Engineer: What is the target, and where does the binder sit?

Analyst: It is TrmB, a sugar-specific transcriptional regulator from Haloferacales, possibly just one domain of it. A nanobody covers a mostly helical site with a hydrophobic patch bordered by polar and charged residues. All structures and binding effects here are computed, not measured.

Engineer: The target sequence is MELNELLSECSSDGGKLVLMYLHRVGTATIDQLASVLDFQISKTYSVVSALEEKGLICKLEHTAQERYTLKQVSL

The starting nanobody, numbered sequentially rather than by an antibody scheme, is DVQLQASGGGSVQAGGSLRLSCVASQNLESFIVMGWYRQVPGSQRERVALIVESVTLAAGSVEGRFTISRDNAKNSIYLQMNNLKPEDSAVYYCRAVAVNEYWGQGTQVTVSS

Predicted complex (target, then binder):
């Protein structure tokens, strides 16, 4: 999926920062996102939940901690 | 060892402008999150602006007045501060995050009415 398409579907600056960070690093937990972006944990959860609800990010099912990644588009 | 050197602070009258610079000792592309923070004595350091690649965020109190930017060729990030107010007076610190977190030494901004 094109990064510009993901960014265009996101209306919040916090959400765009999360998308851009995940694009750069691949995956992250809520705690990692809160730490690097200096967001409160509750704000981080809200932003991540909104992105997940829009289908822009998804959870990795097979990790001990809930990790998030950009939505993968099948080729 | 990563070093960040902040500069460009000074004294200005309200309504004035300043441009802060932060020079990194290594290629900016090695950093993922960079930003500017400020601190007034007796208060906690507060986030002013962040940049990740081309995406930026400014704190609500400075939105429309402050702009963060980067210049990879000069290994520098900047904070353009317009329409300065006395409440913007603080020590401004740059931050860069890769594997580790790094902070500049700070530069004083003083805005007089």
């Amino acid at each position: 999926m094109e990064l510009n398409e993901l960014l265009s579907e996101c209306s919040s600056d916090g959400g765009k920062l999360v998308l851009m960070y995940l694009h750069r690093v691949g995956t992250a937990t809520i705690d990692q996102l809160a730490s690097v972006l200096d967001f409160q944990i509750s704000k981080t959860y809200s932003v991540v939940s909104a992105l997940e609800e829009k289908g822009l990010i998804c959870k990795l099912e097979h990790t001990a901690q809930e990790r998030y990644t950009l939505k993968q588009v099948s080729l | 060892d990563v070093q960040l050197q902040a500069s460009g602070g000074g004294s200005v009258q309200a309504g004035g402008s300043l441009r802060l610079s932060c020079v990194a000792s290594q290629n900016l592309e090695s950093f993922i999150v960079m930003g500017w923070y400020r601190q007034v004595p007796g208060s906690q350091r507060e986030r002013v602006a962040l940049i990740v690649e081309s995406v930026t965020l400014a704190a609500g109190s400075v939105e429309g007045r402050f702009t963060i930017s980067r210049d990879n060729a000069k290994n520098s990030i900047y904070l353009q501060m317009n329409n300065l107010k006395p409440e913007d007076s603080a020590v401004y610190y740059c931050r860069a995050v890769a594997v580790n977190e790094y902070w500049g030494q700070g530069t004083q901004v003083t805005v007089s009415s």

What touches what?

Analyst: The binder's CDR2 lies across target Leu17 and Met20, and its Glu53 forms a salt bridge with target Arg24. CDR1 meets target Tyr21, Arg24 and Val25. Framework Tyr37 and Arg47 reach target Asp38, while CDR3's Arg95 hydrogen-bonds to the target backbone at Ser35 and Val36.

Engineer: Taking substitutions on the binder in turn, does S54Y/L57Y cost us any binding?

Analyst: No, it gains predicted binding and becomes the working design. Ser54 only grazes target Met20, whereas Tyr54 packs on Leu7 and Met20 and hydrogen-bonds to Asn4. Tyr57 keeps leucine's contacts with target Asp13, Leu17 and Phe39, adding Gly14 and a hydrogen bond to Lys43. A ring tipped with a hydroxyl plausibly suits both spots, where hydrophobic surface meets polar rim.

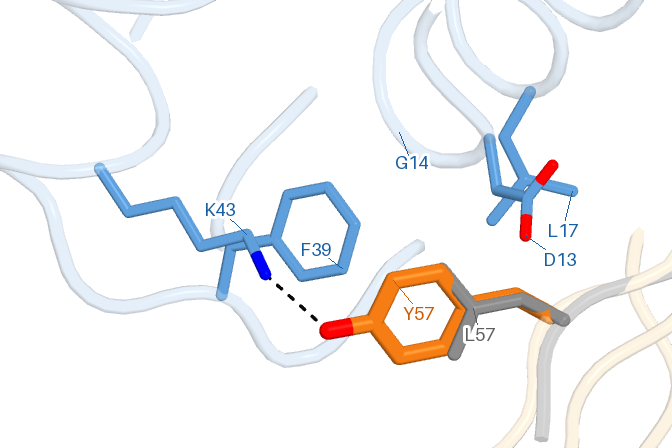
L57Y beside target Asp13, Gly14, Leu17, Phe39 and Lys43, with the old side chain gray, the new orange and the target blue. In every panel, a dashed line is a polar contact in that particular model; the description keeps to bonds found in a majority of the models.

Engineer: Is L28I/V52I/V55I a worse binder than that?

Analyst: No, it is predicted to bind better, so we carry it forward. Ile52 adds target Tyr21 to valine's Leu17 and Met20. Ile55 keeps target Leu7, Lys16, Leu17 and Met20, and position 28 has no lasting contact either way. Slightly larger side chains may fill the patch better, though no substitution is isolated.

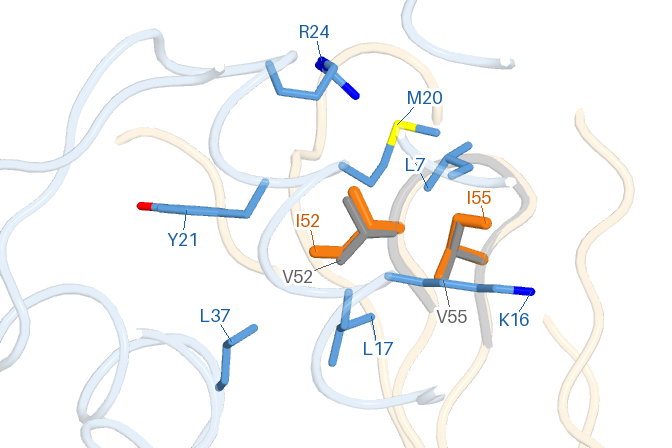
V52I and V55I near target Leu7, Lys16, Leu17, Met20 and Tyr21.

Engineer: Does F31L/I52S/Y54V reduce the hold on the target?

Analyst: Yes, the modelled hold is greatly reduced. Ser52 only brushes target Leu17, Val54 loses Asn4 and Leu7, and Leu31 loses a faint touch on Arg24. The pose shifts, probably because the smaller CDR2 side chains leave the patch underfilled.

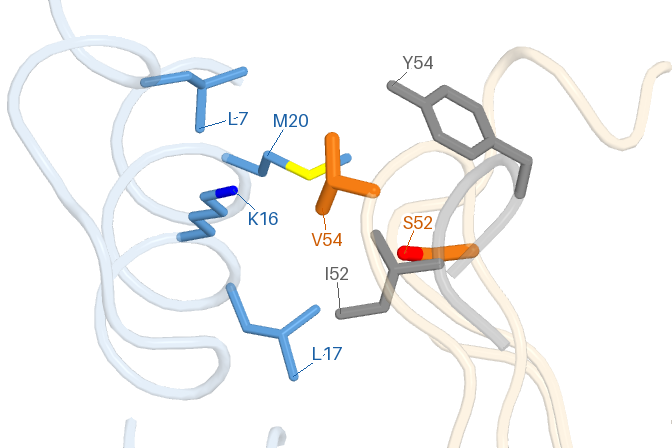
I52S and Y54V near target Leu7, Lys16, Leu17 and Met20, with the old binder laid onto the new pose.

Engineer: A colleague thinks I32F/L50I binds more poorly than the working design. Is that so?

Analyst: Yes, far more poorly in the prediction, with no reliable pose. Ile32 normally rests on target Tyr21, Arg24 and Val25, and Leu50 on Leu17 and Leu37. A bulky ring or altered branching could spoil either fit.

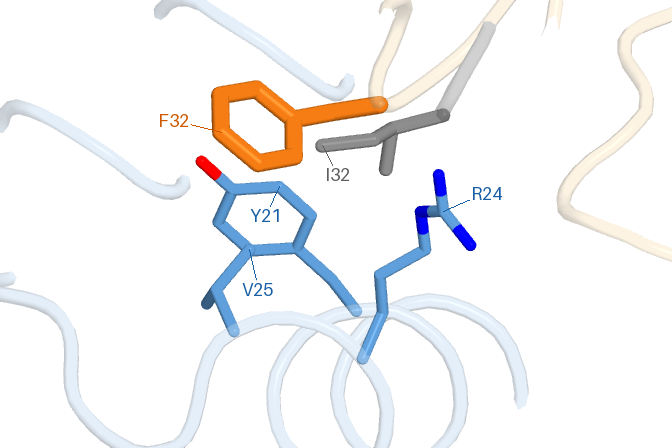
I32F beside target Tyr21, Arg24 and Val25.

Engineer: How would F31L/A98G change engagement?

Analyst: Computed engagement is about unchanged, and the working design stays. Phe31 only skims target Arg24, and Leu31, Ala98 and Gly98 make no persistent contact, so these side chains seem to matter little.

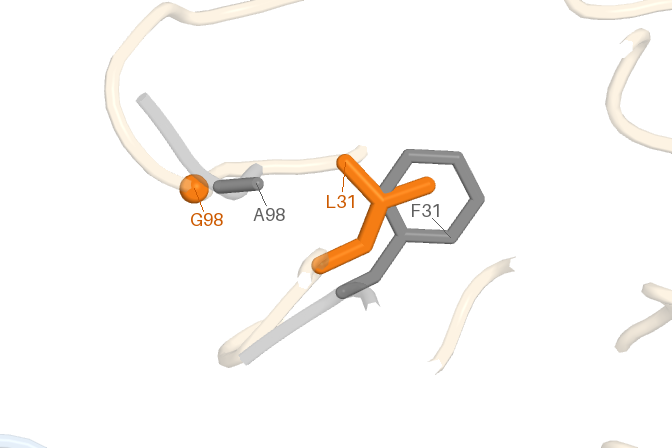
F31L and A98G, with no target residue close enough to draw.

Engineer: Does I32P/Y54W/V97M cost us binding?

Analyst: Yes, much predicted binding is lost. Pro32 gives up target Val25, and Trp54 reaches Leu3 but loses the Asn4 hydrogen bond. Met97 packs more fully on target Val36, while binder Leu50 leaves Leu17. The new packing apparently cannot offset the losses, and proline may also distort CDR1.

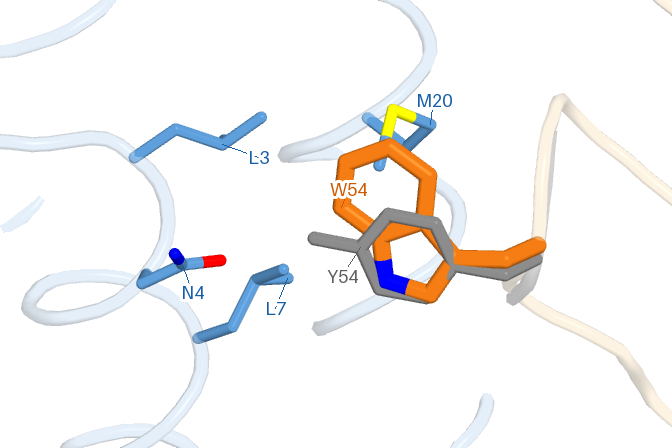
Y54W beside target Leu3, Asn4, Leu7 and Met20.

Engineer: Is F31L/Y54T a worse binder?

Analyst: Yes, it is expected to bind worse. Leu31 grazes target Arg24 as phenylalanine does, but Thr54 loses Asn4, Leu7 and Met20. Since F31L is tolerated alongside A98G, threonine's short reach is the likelier cause.

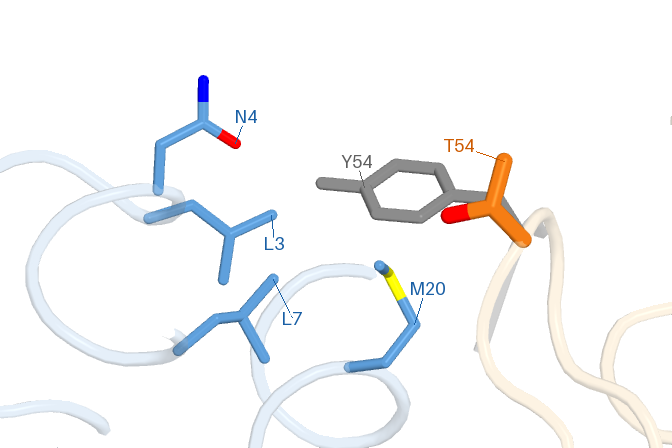
Y54T beside target Leu3, Asn4, Leu7 and Met20.

Engineer: Does I32V/A58Y loosen the hold?

Analyst: No, the predicted hold is firmer, and this becomes the working design. Val32 keeps target Tyr21, Arg24 and Val25, and neither residue at 58 makes steady contact. Binder Arg95 regains its hydrogen bond to Ser35, while Tyr57 loses packing on Lys43. These contacts don't clearly explain the gain.

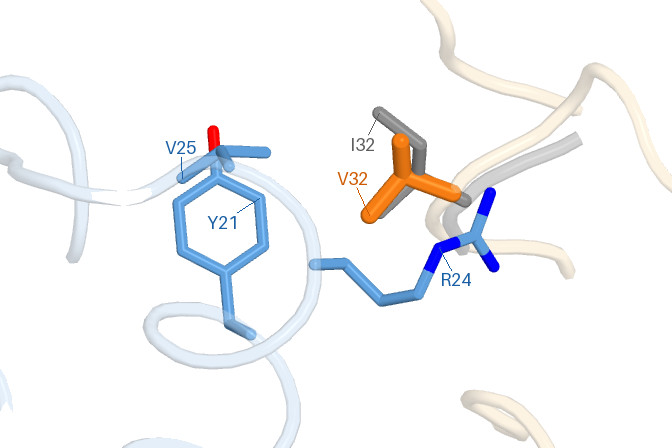
I32V beside target Tyr21, Arg24 and Val25.

Engineer: Is it true that I55V/Y57E binds more poorly?

Analyst: Yes, according to the prediction. Val55 keeps isoleucine's partners. Glu57 forms a salt bridge with target Lys43 and a hydrogen bond to Gly14's backbone, but binder Phe31 loses its backbone bond to Arg24. A salt bridge may not repay removing a ring and placing a charge against target Leu17 and Phe39.

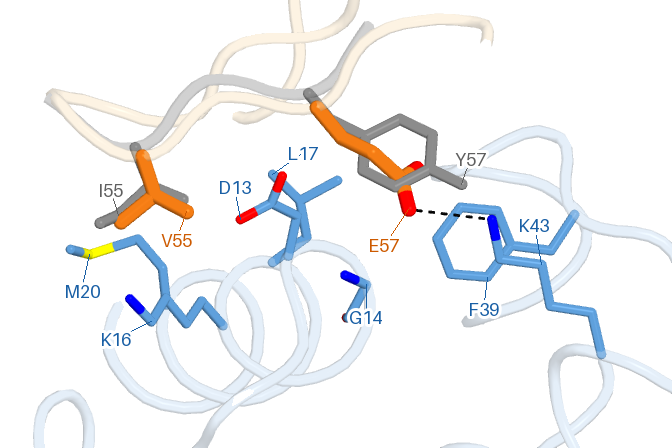
I55V and Y57E near target Asp13, Gly14, Leu17, Met20, Phe39 and Lys43.

Engineer: How would Y57M/R95E change engagement?

Analyst: It greatly weakens modelled engagement, leaving no convincing pose. Methionine lacks the hydroxyl that bonds to target Lys43, and glutamate cannot donate arginine's hydrogen bonds to the Ser35 and Val36 backbone. Either could be responsible.

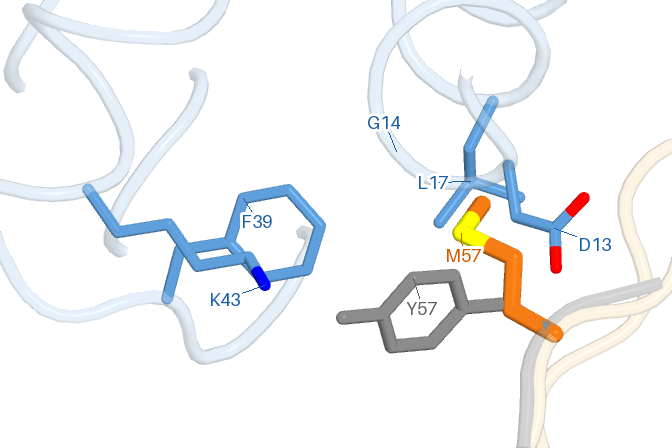
Y57M laid onto the earlier pose, near target Asp13, Leu17, Phe39 and Lys43.

Engineer: Do we lose anything with E29T/L50E/Y54F?

Analyst: Yes, predicted binding falls sharply, and the pose is uncertain. Glu50 would put a charge against target Leu17 and Leu37, which is probably costly. Phe54 lacks the hydroxyl for Asn4, and Thr29 replaces a residue whose backbone bonds to Arg24.

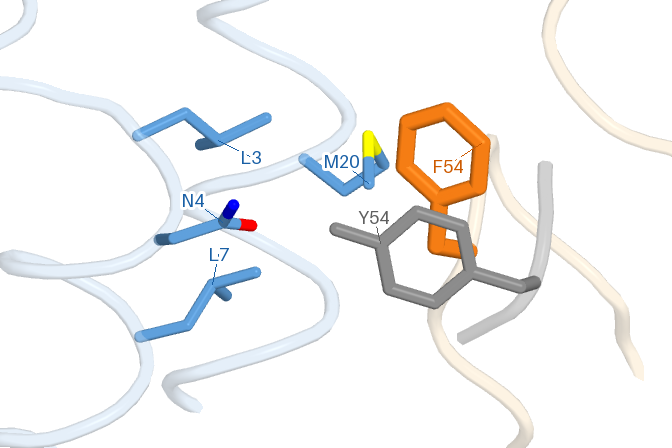
Y54F laid onto the earlier pose, near target Leu3, Asn4, Leu7 and Met20.

Engineer: Is F31W/L50F a worse binder?

Analyst: Yes, far worse by computation, with no dependable placement. Both substitutions add bulk, where Phe31's backbone bonds to target Arg24 and where Leu50 meets Leu17 and Leu37. Each mutant altering Leu50 loses the pose, suggesting a snug fit, though it never changes alone.

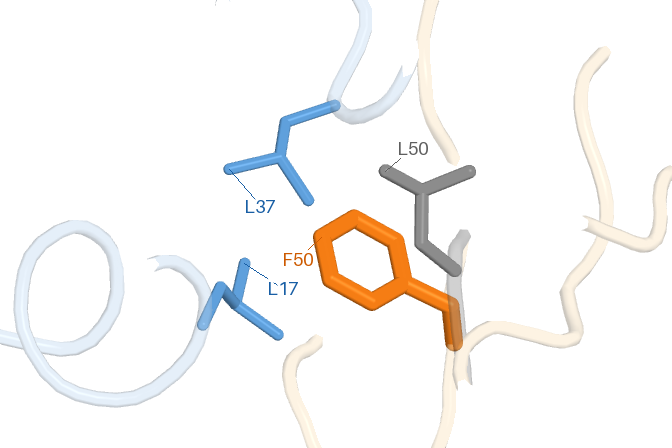
L50F beside target Leu17 and Leu37.

Engineer: Does F31L/Y57D reduce the hold?

Analyst: Yes, the expected hold is reduced. Asp57 loses target Gly14, Phe39 and Lys43 and sits near Asp13, where like charges probably repel. Leu31 also lacks the backbone bond to target Arg24.

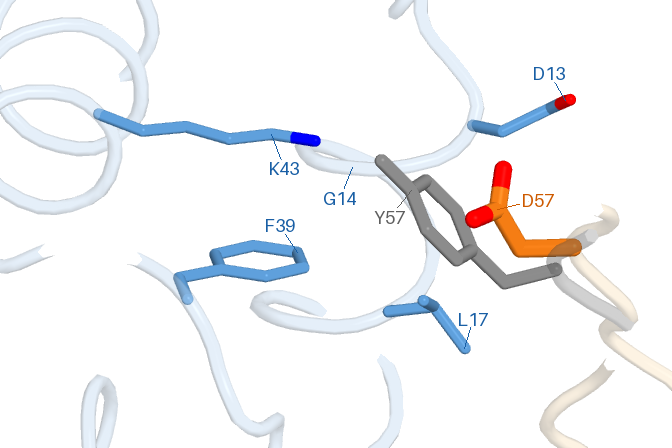
Y57D near target Asp13, Gly14, Leu17, Phe39 and Lys43.

Engineer: My colleague expects I52Y/Y54N to bind more poorly. Do you agree?

Analyst: Yes, the predicted drop is large, and no clear pose emerges. Tyrosine may crowd Ile52's space among target Leu17, Met20 and Tyr21, while asparagine is probably too small and polar to cover Leu7 and Met20.

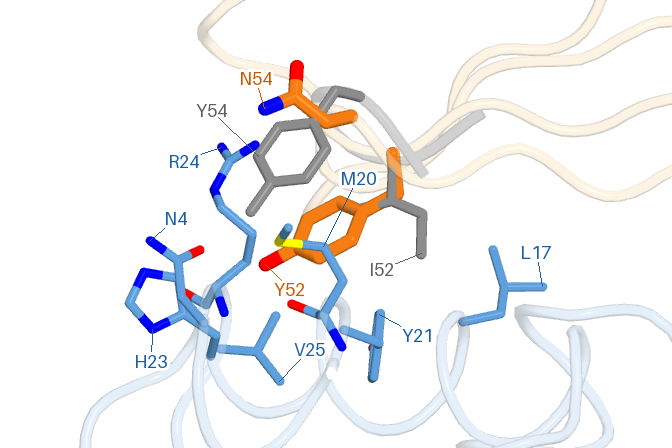
I52Y and Y54N laid onto the earlier pose, near target Asn4, Leu17, Met20 and Tyr21.

Engineer: What would Y54S/I55V/Y57E do to engagement?

Analyst: It weakens computed engagement severely, more than I55V/Y57E does, which isolates Y54S as the added harm. Glu57 again pairs with target Lys43, but Ser54 has no stable contact and Val55 now loses Leu7 and Met20. Tyr54 may therefore also help seat its neighbour.

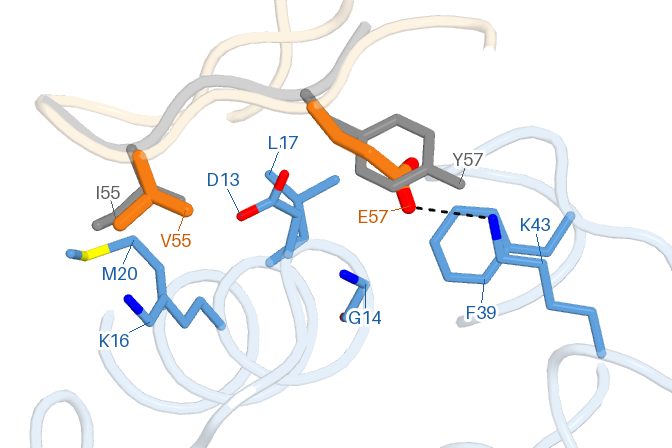
I55V and Y57E near target Asp13, Lys16, Leu17, Met20, Phe39 and Lys43.

Engineer: Does E29L/Y57F cost us binding?

Analyst: Yes, a great deal in the prediction. Phe57 keeps tyrosine's packing but loses the hydrogen bond to target Lys43. Leu29 loses the backbone bond to target Arg24 and removes a negative charge near it. Both polar links may matter, but their effects can't be separated.

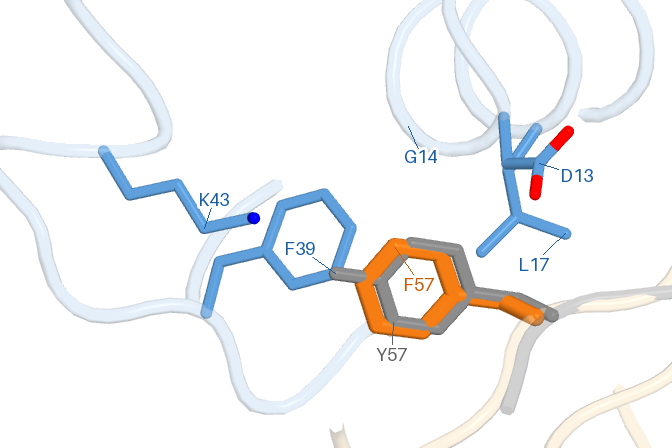
Y57F near target Asp13, Gly14, Leu17, Phe39 and Lys43.

Engineer: Is V33Y/Y57L a worse binder?

Analyst: Yes, it is predicted to be much worse, without a trustworthy pose. Leu57 forgoes the bond to target Lys43, but the starting design docks with that leucine. Suspicion therefore leans toward Tyr33 crowding valine's place against target Tyr21 and Val36.

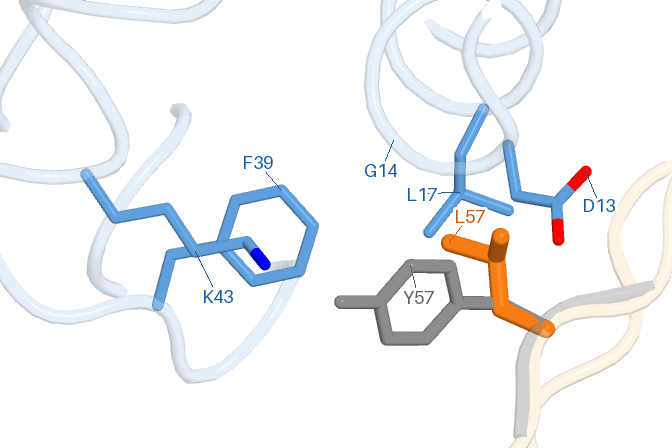
Y57L laid onto the earlier pose, near target Asp13, Leu17, Phe39 and Lys43.

Engineer: Does E53T/Y54Q/Y57H reduce the hold?

Analyst: Yes, the modelled hold drops steeply, and the binder finds no settled position. Thr53 cannot form the salt bridge with target Arg24, and both tyrosines give way to smaller, more polar residues that would likely cover Leu7 and Leu17 less well.

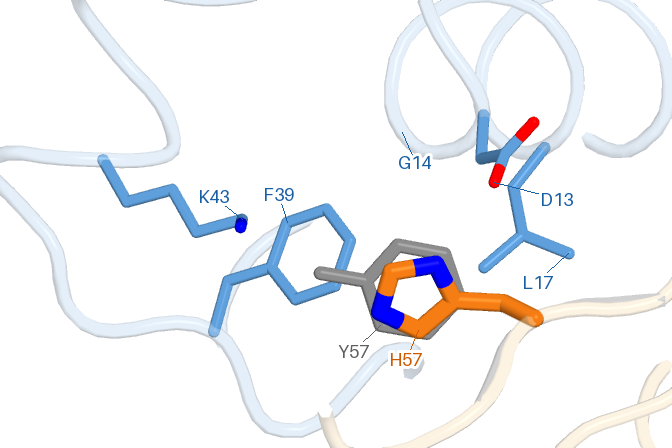
Y57H laid onto the earlier pose, near target Asp13, Leu17, Phe39 and Lys43.

Engineer: Is it true that E53W/Y54V/I55S binds more poorly?

Analyst: Yes, predicted binding is far poorer, with no credible pose. Trp53 removes the charge that pairs with target Arg24, while Val54 and Ser55 shrink the side chains covering Leu7 and Met20. All three could contribute.

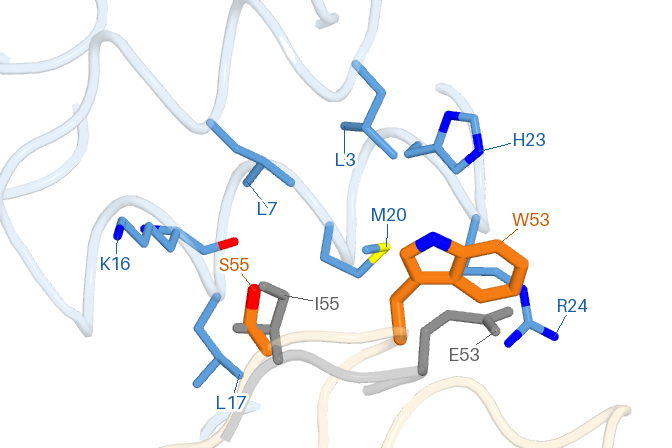
E53W and I55S laid onto the earlier pose, near target Leu7, Leu17, Met20 and Arg24.

Engineer: Which design is best overall?

Analyst: The one carrying L28I/I32V/V52I/S54Y/V55I/L57Y/A58Y. It is predicted to bind far better than the start, with a confidently modelled interface. Its sequence is DVQLQASGGGSVQAGGSLRLSCVASQNIESFVVMGWYRQVPGSQRERVALIIEYITYYAGSVEGRFTISRDNAKNSIYLQMNNLKPEDSAVYYCRAVAVNEYWGQGTQVTVSS

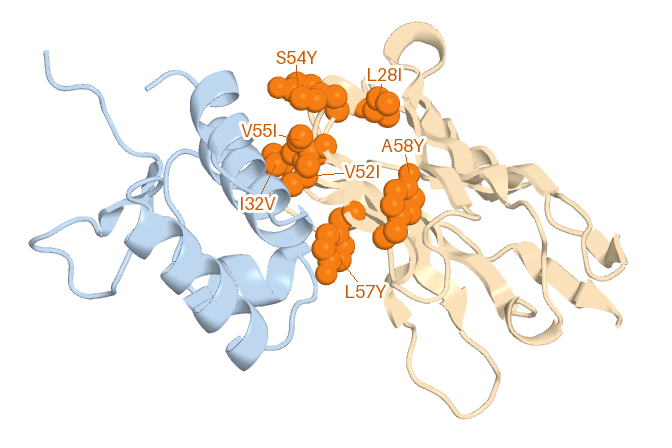
The final complex, target pale blue and binder pale orange, with side chains that differ from the start as orange spheres.

Engineer: So what does this target want from a binder?

Analyst: The predictions favor a CDR2 that covers target Leu7, Leu17, Met20 and Tyr21, using leucine at 50, isoleucines at 52 and 55, and tyrosines at 54 and 57 whose hydroxyls reach Asn4 and Lys43. They favor compact hydrophobic residues at binder positions 32 and 33. They also favor keeping Glu29 and Glu53 by target Arg24, and Arg95 by the Ser35 and Val36 backbone. Most of this is inferred from combined substitutions, but the things to avoid appear to be small residues at 54, acids at 50 or 57, and large rings at 32, 33, 50 or 52.